# Swapping residues in a nanobody against a bacterial YokE-like PH domain protein

The starting design was a 118-residue nanobody (VHH), modelled with its CDR2 lying along a strand of the target, a bacterial YokE-like PH domain-containing protein. All structures and outcomes here are computed predictions, plausible but never checked by experiment.

Target sequence: MIPRSCKAYYYGGLPFKGTRRKGRLWVEGETLCFNVQEGKGGEKIDLRIPFSKMEKIFLTRDNYYGTDTTLFNLTFQDEDGESFTLRFAPVAIIPRRRIALQKRWFDYLASLISSGGNVSPLSTR

Starting nanobody: EVQLQASGGGLVQPGGSLRLSCAASGIPEGFKAMSWYRQAPGKQREVVATIVTEFVKSYQDSVEGRFTISRDMAKNTVYLQMNSLKPEDTAVYFCNAVEGLGTPEEYWGQGTQVTVSS

In silico complex, binder last:
């Protein structure tokens, strides 16, 4: 089941400055998409990671401004085989909905990596 | 020695197109990120676009949809395709590169002038 588009925070792992930057996370075809806003009308980050390039996903717990945060760590290869790790977290205001949302996203992404990149056709909910 | 060579600037009418190139040399492992900056007269230098990989790019809001950053890893060259140019895009454009995560050195090329005028 493909997760619905959601808000997410960027927490790092790429050579961009700043952490805990707001964005939107979704799936488009066989590609994980993440647009990350820069808060003052500045530069956006556009991530379009093919499922076939994803290597590993795991969770870590970090503390940001006194708040424990569960972070997704997605490792992927670029076009030349260099590995990068994207650190992010799907978010929702209501904690129970956030937990369910994060479980859905993690289970989905993990299933893609375990099956070697096999994917079902996109299904909108 | 690290060298960044920017080229492709020129004079163009509004609505026109230009393609900037930045060739990099002198780094054994290559760069982790490459960017285009621009500086208009009397203004501060600002980032226009950044490429980390073909899957990870960044654009300033004012150029999104009009400019495209890309790279040729075999040549350590980054490109900026600039379409639908406006007079406000007039500036000196500079390329920038960031070496490795362990040694976050920034390197700058010489600028290339882009002028958009009737």
């Amino acid at each position: 089941m493909i997760p619905r588009s959601c808000k997410a925070y960027y927490y790092g792992g790429l050579p961009f400055k700043g952490t805990r930057r707001k964005g939107r996370l979704w799936v488009e075809g066989e590609t994980l998409c993440f647009n990350v806003q820069e808060g003052k009308g500045g530069e956006k980050i556009d991530l379009r990671i093919p499922f076939s390039k994803m290597e590993k996903i795991f969770l870590t717990r970090d503390n940001y401004y006194g708040t424990d945060t569960t972070l997704f760590n997605l490792t992927f290869q670029d076009e030349d085989g260099e590995s990068f790790t994207l650190r992010f977290a799907p978010v929702a205001i209501i904690p129970r909905r956030r937990i369910a949302l994060q479980k859905r996203w993690f289970d989905y992404l993990a299933s893609l990596i375990s099956s070697g990149g096999n994917v079902s056709p996109l299904s909108t909910r | 020695e690290v060298q960044l060579q920017a080229s492709g600037g020129g004079l163009v009418q509004p609505g026109g197109s230009l393609r900037l190139s930045c060739a990099a040399s002198g780094i054994p492992e290559g760069f982790k990120a490459m960017s285009w900056y621009r500086q208009a007269p009397g203004k501060q230098r600002e980032v226009v676009a950044t490429i980390v990989t073909e899957f990870v790019k960044s654009y300033q809001d004012s150029v999104e949809g009009r400019f495209t950053i890309s790279r040729d890893m075999a040549k350590n060259t980054v490109y900026l395709q600039m379409n639908s140019l406006k007079p406000e895009d007039t500036a000196v454009y500079f390329c920038n590169a960031v070496e490795g995560l362990g040694t976050p050195e920034e390197y700058w090329g010489q600028g290339t002038q882009v002028t958009v005028s009737s």

Numbering is sequential along each chain, without an antibody scheme. Binder F55, K57 and Y59 paired backbone to backbone with target R48, D46 and K44, much as neighboring strands do in a sheet. Binder V52 and V56 met a hydrophobic patch around target F16. From the framework, binder D61 and E64 formed salt bridges with target K44, and binder R71 with target D78 and E79.

Every swap was on the binder, and each step was compared with the parent sequence, meaning the best design up to that point.

## CDR2 and the hydrophobic patch

Step 1 was T53->D/K57->E. Binder T53 had rested against target D78 and F84, and binder K57 had shared a backbone hydrogen bond with target D46. The pair was computed to be strongly unfavorable and was dropped. No reliable pose emerged, but each swap would put a carboxylate near a target aspartate, so repulsion is a reasonable guess.

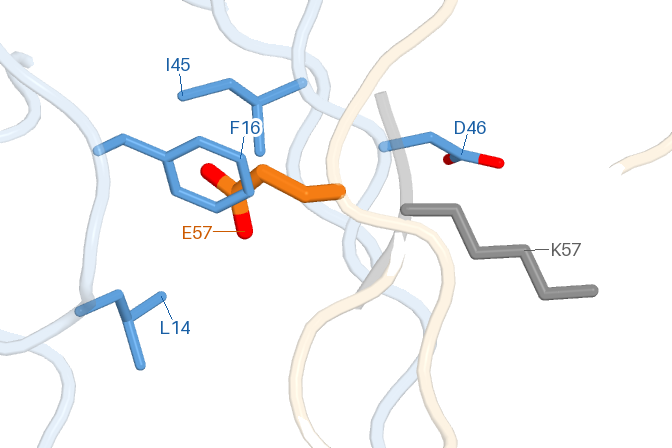
K57->E overlaid on the parent's pose near target F16, I45 and D46, with the old side chain gray, the new one orange and target residues blue. These views use one predicted model apiece and draw its polar contacts as dashes; the discussion ignores those that don't recur across predictions.

Step 2, V52->W/T53->Y, enlarged two neighbors. Binder V52 had nestled among target P15, F16 and F84, with T53 beside it on target D78 and F84. This variant scored far below the parent sequence. The model could not place it with confidence, perhaps because two large rings did not fit where small branched side chains had been.

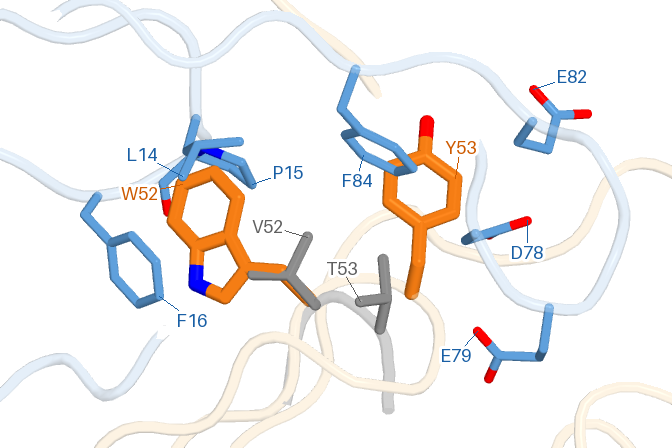
V52->W/T53->Y overlaid on the parent's pose, with target P15, F16, D78 and F84.

Step 3 combined T50->L/E54->P/F55->L/L101->V. Binder T50 had touched target F16 and hydrogen-bonded to target E43, while binder E54 had a backbone hydrogen bond with target E79. Binder F55 had lain against target I49, P50, K53 and D78, and L101 of CDR3 against target P15. The set was predicted to be very harmful and gave no dependable pose. Proline restricts the backbone and lacks an amide hydrogen, which makes it a suspect, but the swaps cannot be separated.

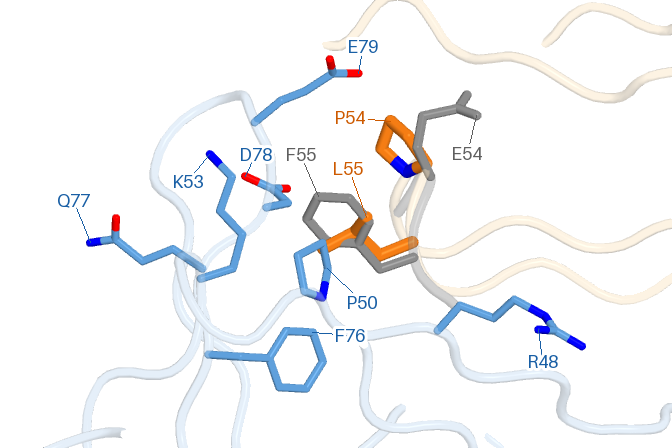
F55->L and E54->P beside target R48, P50, K53, D78 and E79.

Step 4 tried T50->I/L101->F at the positions that had contacted target F16 and E43, and target P15, respectively. It was predicted to be harmless but no better, so the parent sequence stayed. Binder I50 kept F16 but had no hydroxyl for E43, while binder F101 spread across target L14, P15 and F84. A loss and a gain may have cancelled, or neither mattered much.

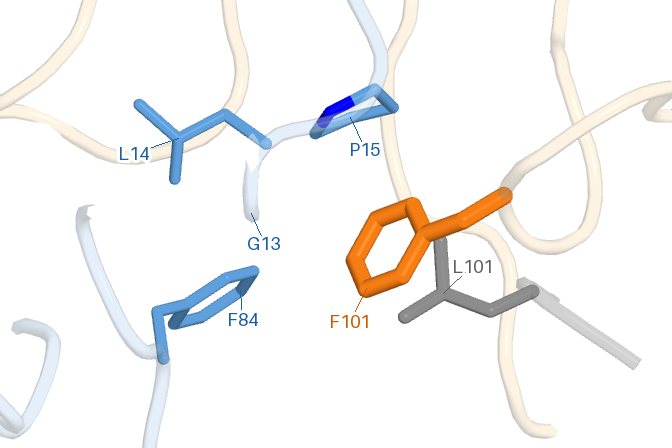
L101->F with target L14, P15 and F84.

## The paired strand and its flanks

Step 5 was S58->A. The binder's serine had sat against target F16 and E43, hydrogen-bonding to E43 and to the backbone of target K44. The swap was computed to be strongly favorable and was carried forward. Binder A58 retained F16 and E43 and added target I45, and binder T50 gained a backbone hydrogen bond with E43. A hydroxyl has to shed water to enter an interface, and the serine's bonds may not have repaid that cost. A methyl probably suited this tight, partly hydrophobic spot better.

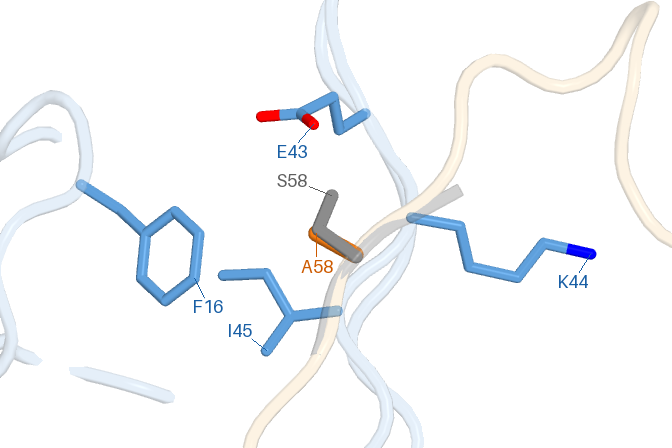
S58->A among target F16, E43, K44 and I45.

Step 6, T53->S, removed a methyl from the residue touching target D78 and F84. It scored below the parent sequence and was not kept. Binder S53 still met D78 but no longer reached F84, and a new salt bridge from binder R71 to target D80 did not make up the difference. The threonine's methyl apparently supplied useful packing against the aromatic ring.

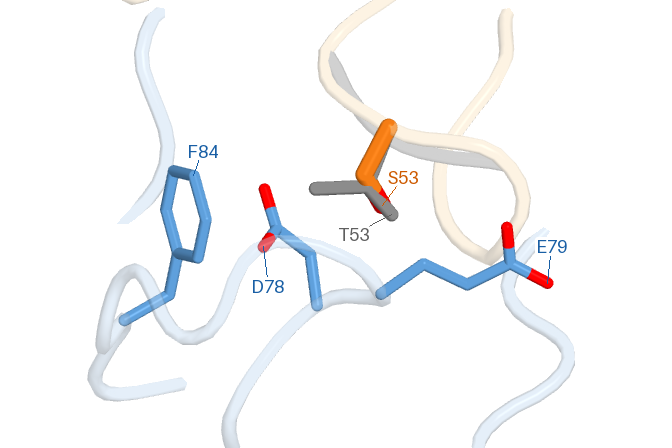
T53->S with target D78, E79 and F84.

Step 7 was A33->Y/F55->Y/V56->A/P104->R. Binder A33 had touched target P15. Binder F55, paired with target R48, had lain on target P50, K53 and D78. Binder V56 had met target F16, L47 and F76, and P104 had no lasting contact. Together the swaps were predicted to be helpful, and all four entered the parent sequence.

Binder Y55 kept the backbone pairing and also reached target I49 and E79, while binder Y33 stayed on P15. Binder A56 touched only F16, R104 remained off the target, and L101 lost its contact with P15. Tyrosine plausibly suits a site where nonpolar surface borders charged residues, but no single swap can take the credit.

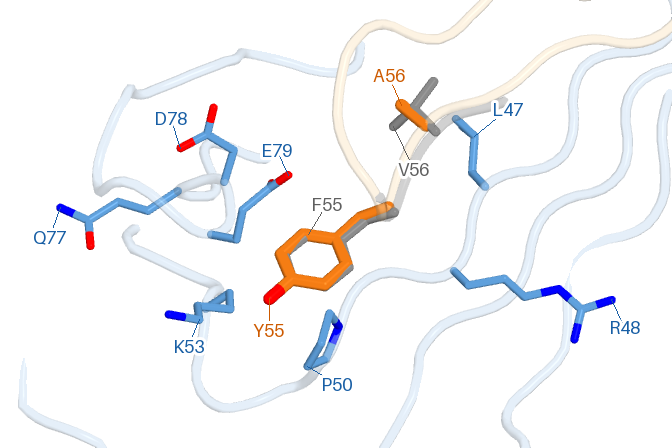
F55->Y and V56->A with target L47, R48, P50, K53, D78 and E79.

Step 8 paired P28->T/A58->D. Binder P28 had made no steady contact, whereas A58 had fitted against target F16, E43 and I45. The result was computed to be highly unfavorable and was discarded. Binder D58 formed a salt bridge with target K44 but left F16 and E43, and binder V47 and T50 lost their contacts with E43 too. The aspartate probably repelled that glutamate, though a contribution from T28 cannot be excluded.

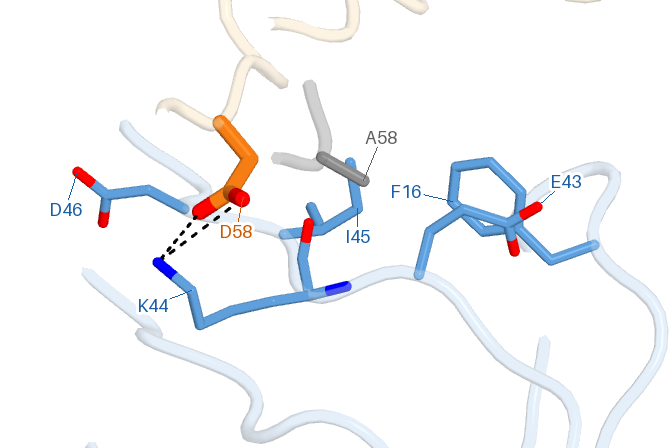
A58->D with target F16, E43, K44 and I45.

## CDR1 and the middle of CDR2

Step 9, G30->R/Y33->K, put two positive charges into CDR1. Binder G30 had no persistent contact, and Y33 had leaned on target P15. This variant scored above the parent sequence and replaced it. Binder R30 formed a salt bridge with target D78 and lay against target E82. Binder K33 hydrogen-bonded to the backbone of P15, and K32 now touched that proline. Long basic side chains likely complement this acidic face, although each swap's share is unknown.

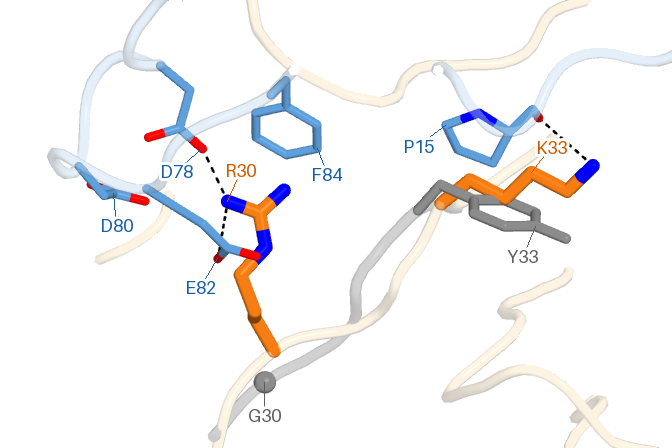
G30->R/Y33->K with target P15, D78, D80 and E82.

Step 10 was A56->Y, at a residue that had touched only target F16. It was predicted to be severely harmful and was dropped. Binder Y56 reached target L14, I45 and L47 and hydrogen-bonded to the backbone of target K44, but the whole nanobody shifted. Binder T50 lost its bonds to target E43, and V52 came off F16. The ring seems to have been too large for a site that had accommodated valine and alanine, so its contacts came at the expense of the overall fit.

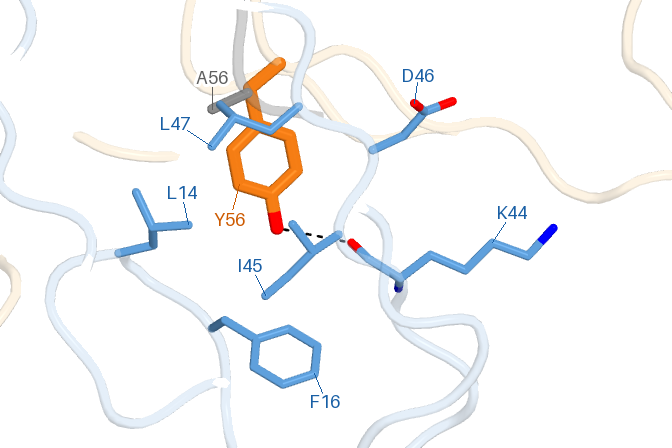
A56->Y with target L14, F16, K44, I45 and L47.

Step 11 brought K32->D/T53->S/Y55->K/A58->L. Binder K32 had touched target P15, and T53 target D78 and F84. Binder Y55 had covered the surface around target P50 and K53, and A58 had met target F16, E43 and I45. The combination scored far below the parent sequence, with no trustworthy pose. T53->S had already been unfavorable alone. Leucine may also have crowded position 58, and the new lysine would have faced target K53.

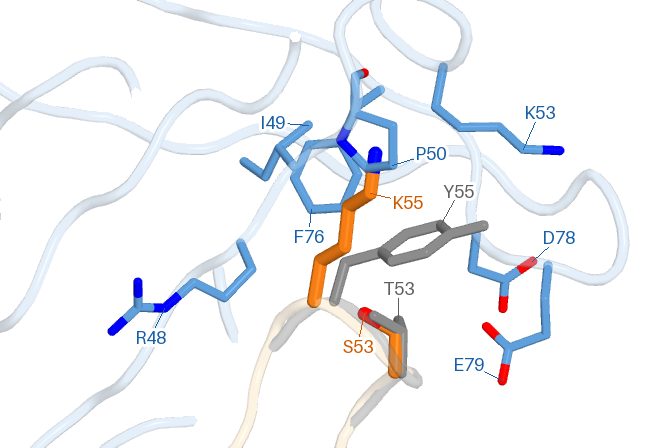
Y55->K and T53->S overlaid on the parent's pose, with target R48, P50, K53 and D78.

Step 12, K32->M, removed the charge from a side chain resting on target P15. It scored about level with the parent sequence and was not adopted. Binder M32 made the same contact, although Y55 slipped off target E79. The aliphatic part of the side chain seems to have been enough here.

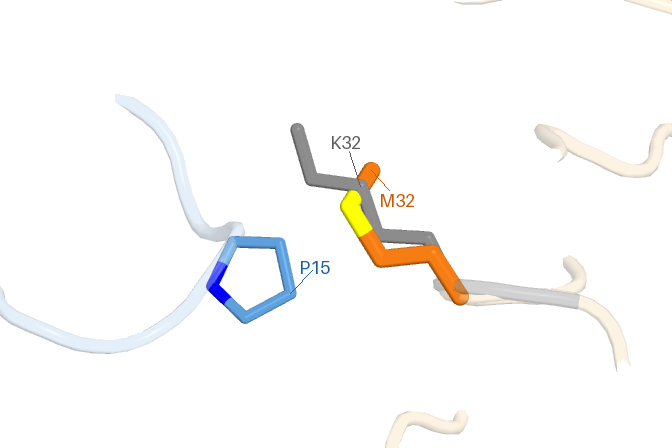
K32->M beside target P15.

Step 13 was E54->R/A56->H. Binder E54 had a backbone hydrogen bond with target E79, despite their matching charges, and A56 had sat on target F16. The pair was computed to be very unfavorable. Binder R54 touched E79 but lost the hydrogen bond and made no salt bridge. Binder H56 met target L14 and L47 instead of F16, and binder R30 lost its bridge to target D78. As with tyrosine, a ring at 56 probably disturbed the fit, which leaves the effect of the charge reversal unclear.

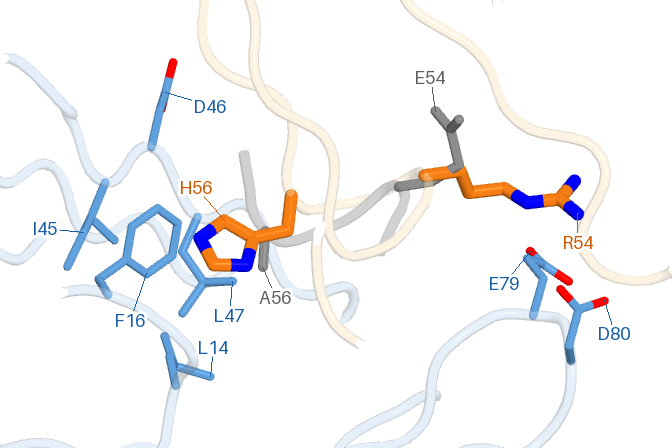
E54->R/A56->H with target L14, F16, L47 and E79.

Step 14 tried V52->K/E54->K/A56->Y/K57->V. Binder V52 and A56 had shared target F16, with V52 also on target P15 and F84, while binder E54 and K57 had backbone bonds with target E79 and D46. A large harmful effect was predicted, and the model settled on no convincing pose. A56->Y had been damaging by itself, and a lysine at 52 would have pushed a charge into the hydrophobic patch.

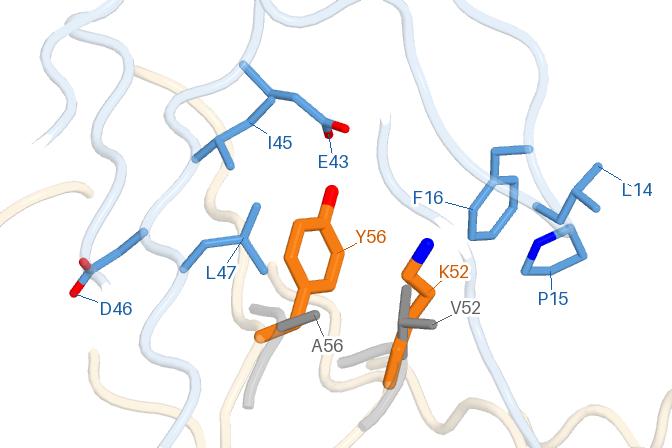
A56->Y and V52->K overlaid on the parent's pose, with target L14, P15, F16 and L47.

## The two ends of the paired strand

Step 15 was Y59->M, where the tyrosine had paired with target K44 through its backbone. The swap was predicted to be harmless, without a gain, and the parent sequence stood. Binder M59 preserved the pairing, and R30 picked up a salt bridge with target D80. A main-chain bond needs no particular side chain, which probably explains the tolerance.

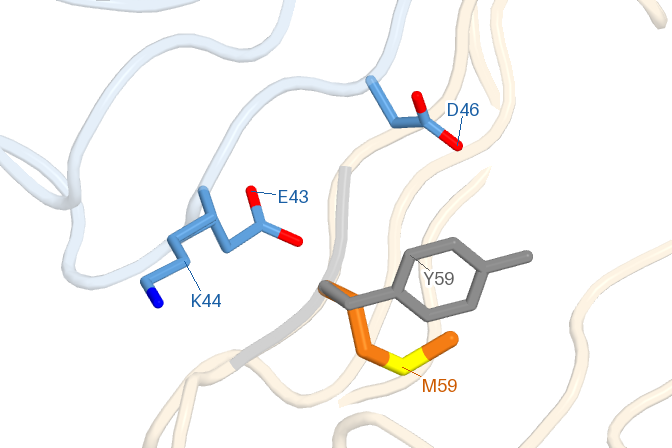
Y59->M with target E43, K44 and D46.

Step 16, E54->I/Y55->D, changed the other end. Binder E54 had bonded to target E79, and Y55 had paired with target R48 while covering target I49, P50, K53, D78 and E79. The variant scored below the parent sequence. Both backbone bonds survived, and binder D55 made a salt bridge with target K53. However, it no longer packed against D78 or E79 and brought its charge close to the latter. Binder E64 and R71 also lost their bridges to target K44 and D78. The new ion pair may have been poor compensation for the ring, though I54 could share the blame.

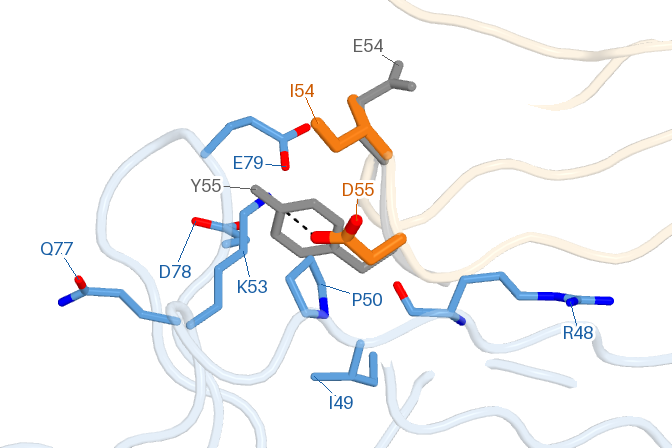
E54->I/Y55->D with target R48, P50, K53, D78 and E79.

Step 17 was R30->Y/K33->Q/Y55->H/Y59->K. Binder R30 had bridged to target D78, and K33 had bonded to the backbone of target P15. Binder Y55 and Y59 had paired with target R48 and K44. The set was computed to be strongly unfavorable, and its placement was too uncertain to read contacts from. Removing both recently added CDR1 charges while shrinking the ring at 55 could have weakened several anchors at once.

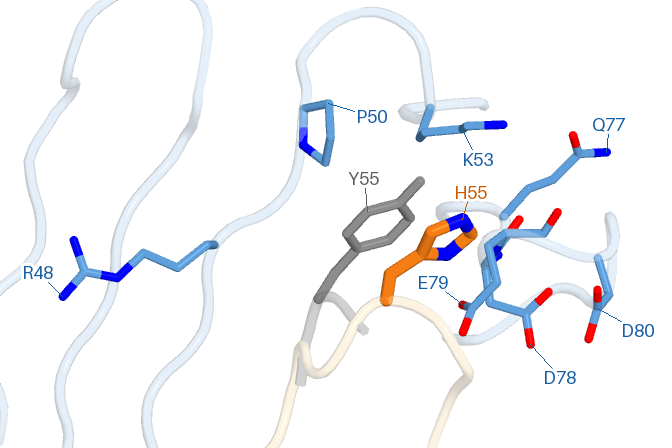
Y55->H overlaid on the parent's pose, with target R48, P50, K53, D78 and E79.

Step 18 was R30->Y/Y59->R. Binder R30 had contacted target D78 and E82, and Y59 the backbone of target K44. This was predicted to be harmful and was not kept. Binder R59 held the pairing and added a salt bridge with target D46, but Y30 only grazed E82, and neither it nor binder R71 bridged to D78. Since position 59 had tolerated methionine, losing the arginine at 30 is the likelier cause, though it was not tested alone.

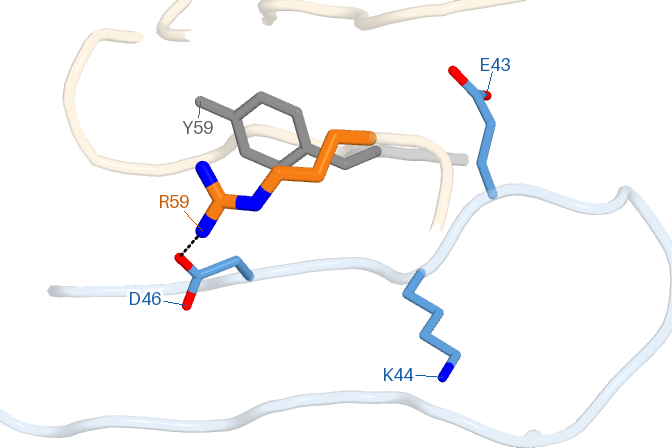
Y59->R with target E43, K44 and D46.

## The whole interface

The best design came from step 9 and carried G30->R/A33->K/F55->Y/V56->A/S58->A/P104->R. It scored far above the starting nanobody, with a confidently predicted interface.

Final nanobody: EVQLQASGGGLVQPGGSLRLSCAASGIPERFKKMSWYRQAPGKQREVVATIVTEYAKAYQDSVEGRFTISRDMAKNTVYLQMNSLKPEDTAVYFCNAVEGLGTREEYWGQGTQVTVSS

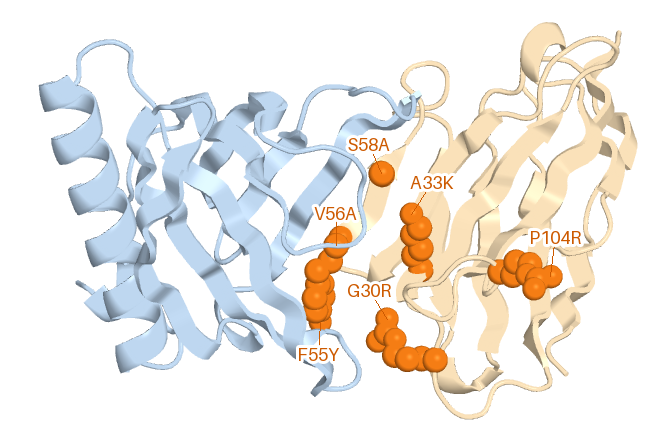
The final complex, with the target pale blue, the binder pale orange and the side chains that differ from the start as orange spheres.

The predictions favor a binder whose positions 55, 57 and 59 pair with the backbone of target R48, D46 and K44, and whose side chains facing target F16 stay small. Alanine at 58 had the clearest individual support. Alanine or valine fitted at 56, valine at 52 covered the hydrophobic patch, and threonine at 53 reached target F84 where serine did not.

Around that core, the favored design had tyrosine at 55 and basic residues at 30 and 33, though these arrived in combinations. Its framework supplied acids at 61 and 64 for target K44 and an arginine at 71 for target D78 and E79. Positions 32 and 59 each accepted methionine.

The predictions argue against rings at 56 and, less directly, against bulk or charge at 52, 53 and 58 or an acid at 55. On this target, a new salt bridge was no sign of a better design when it came with the loss of existing contacts.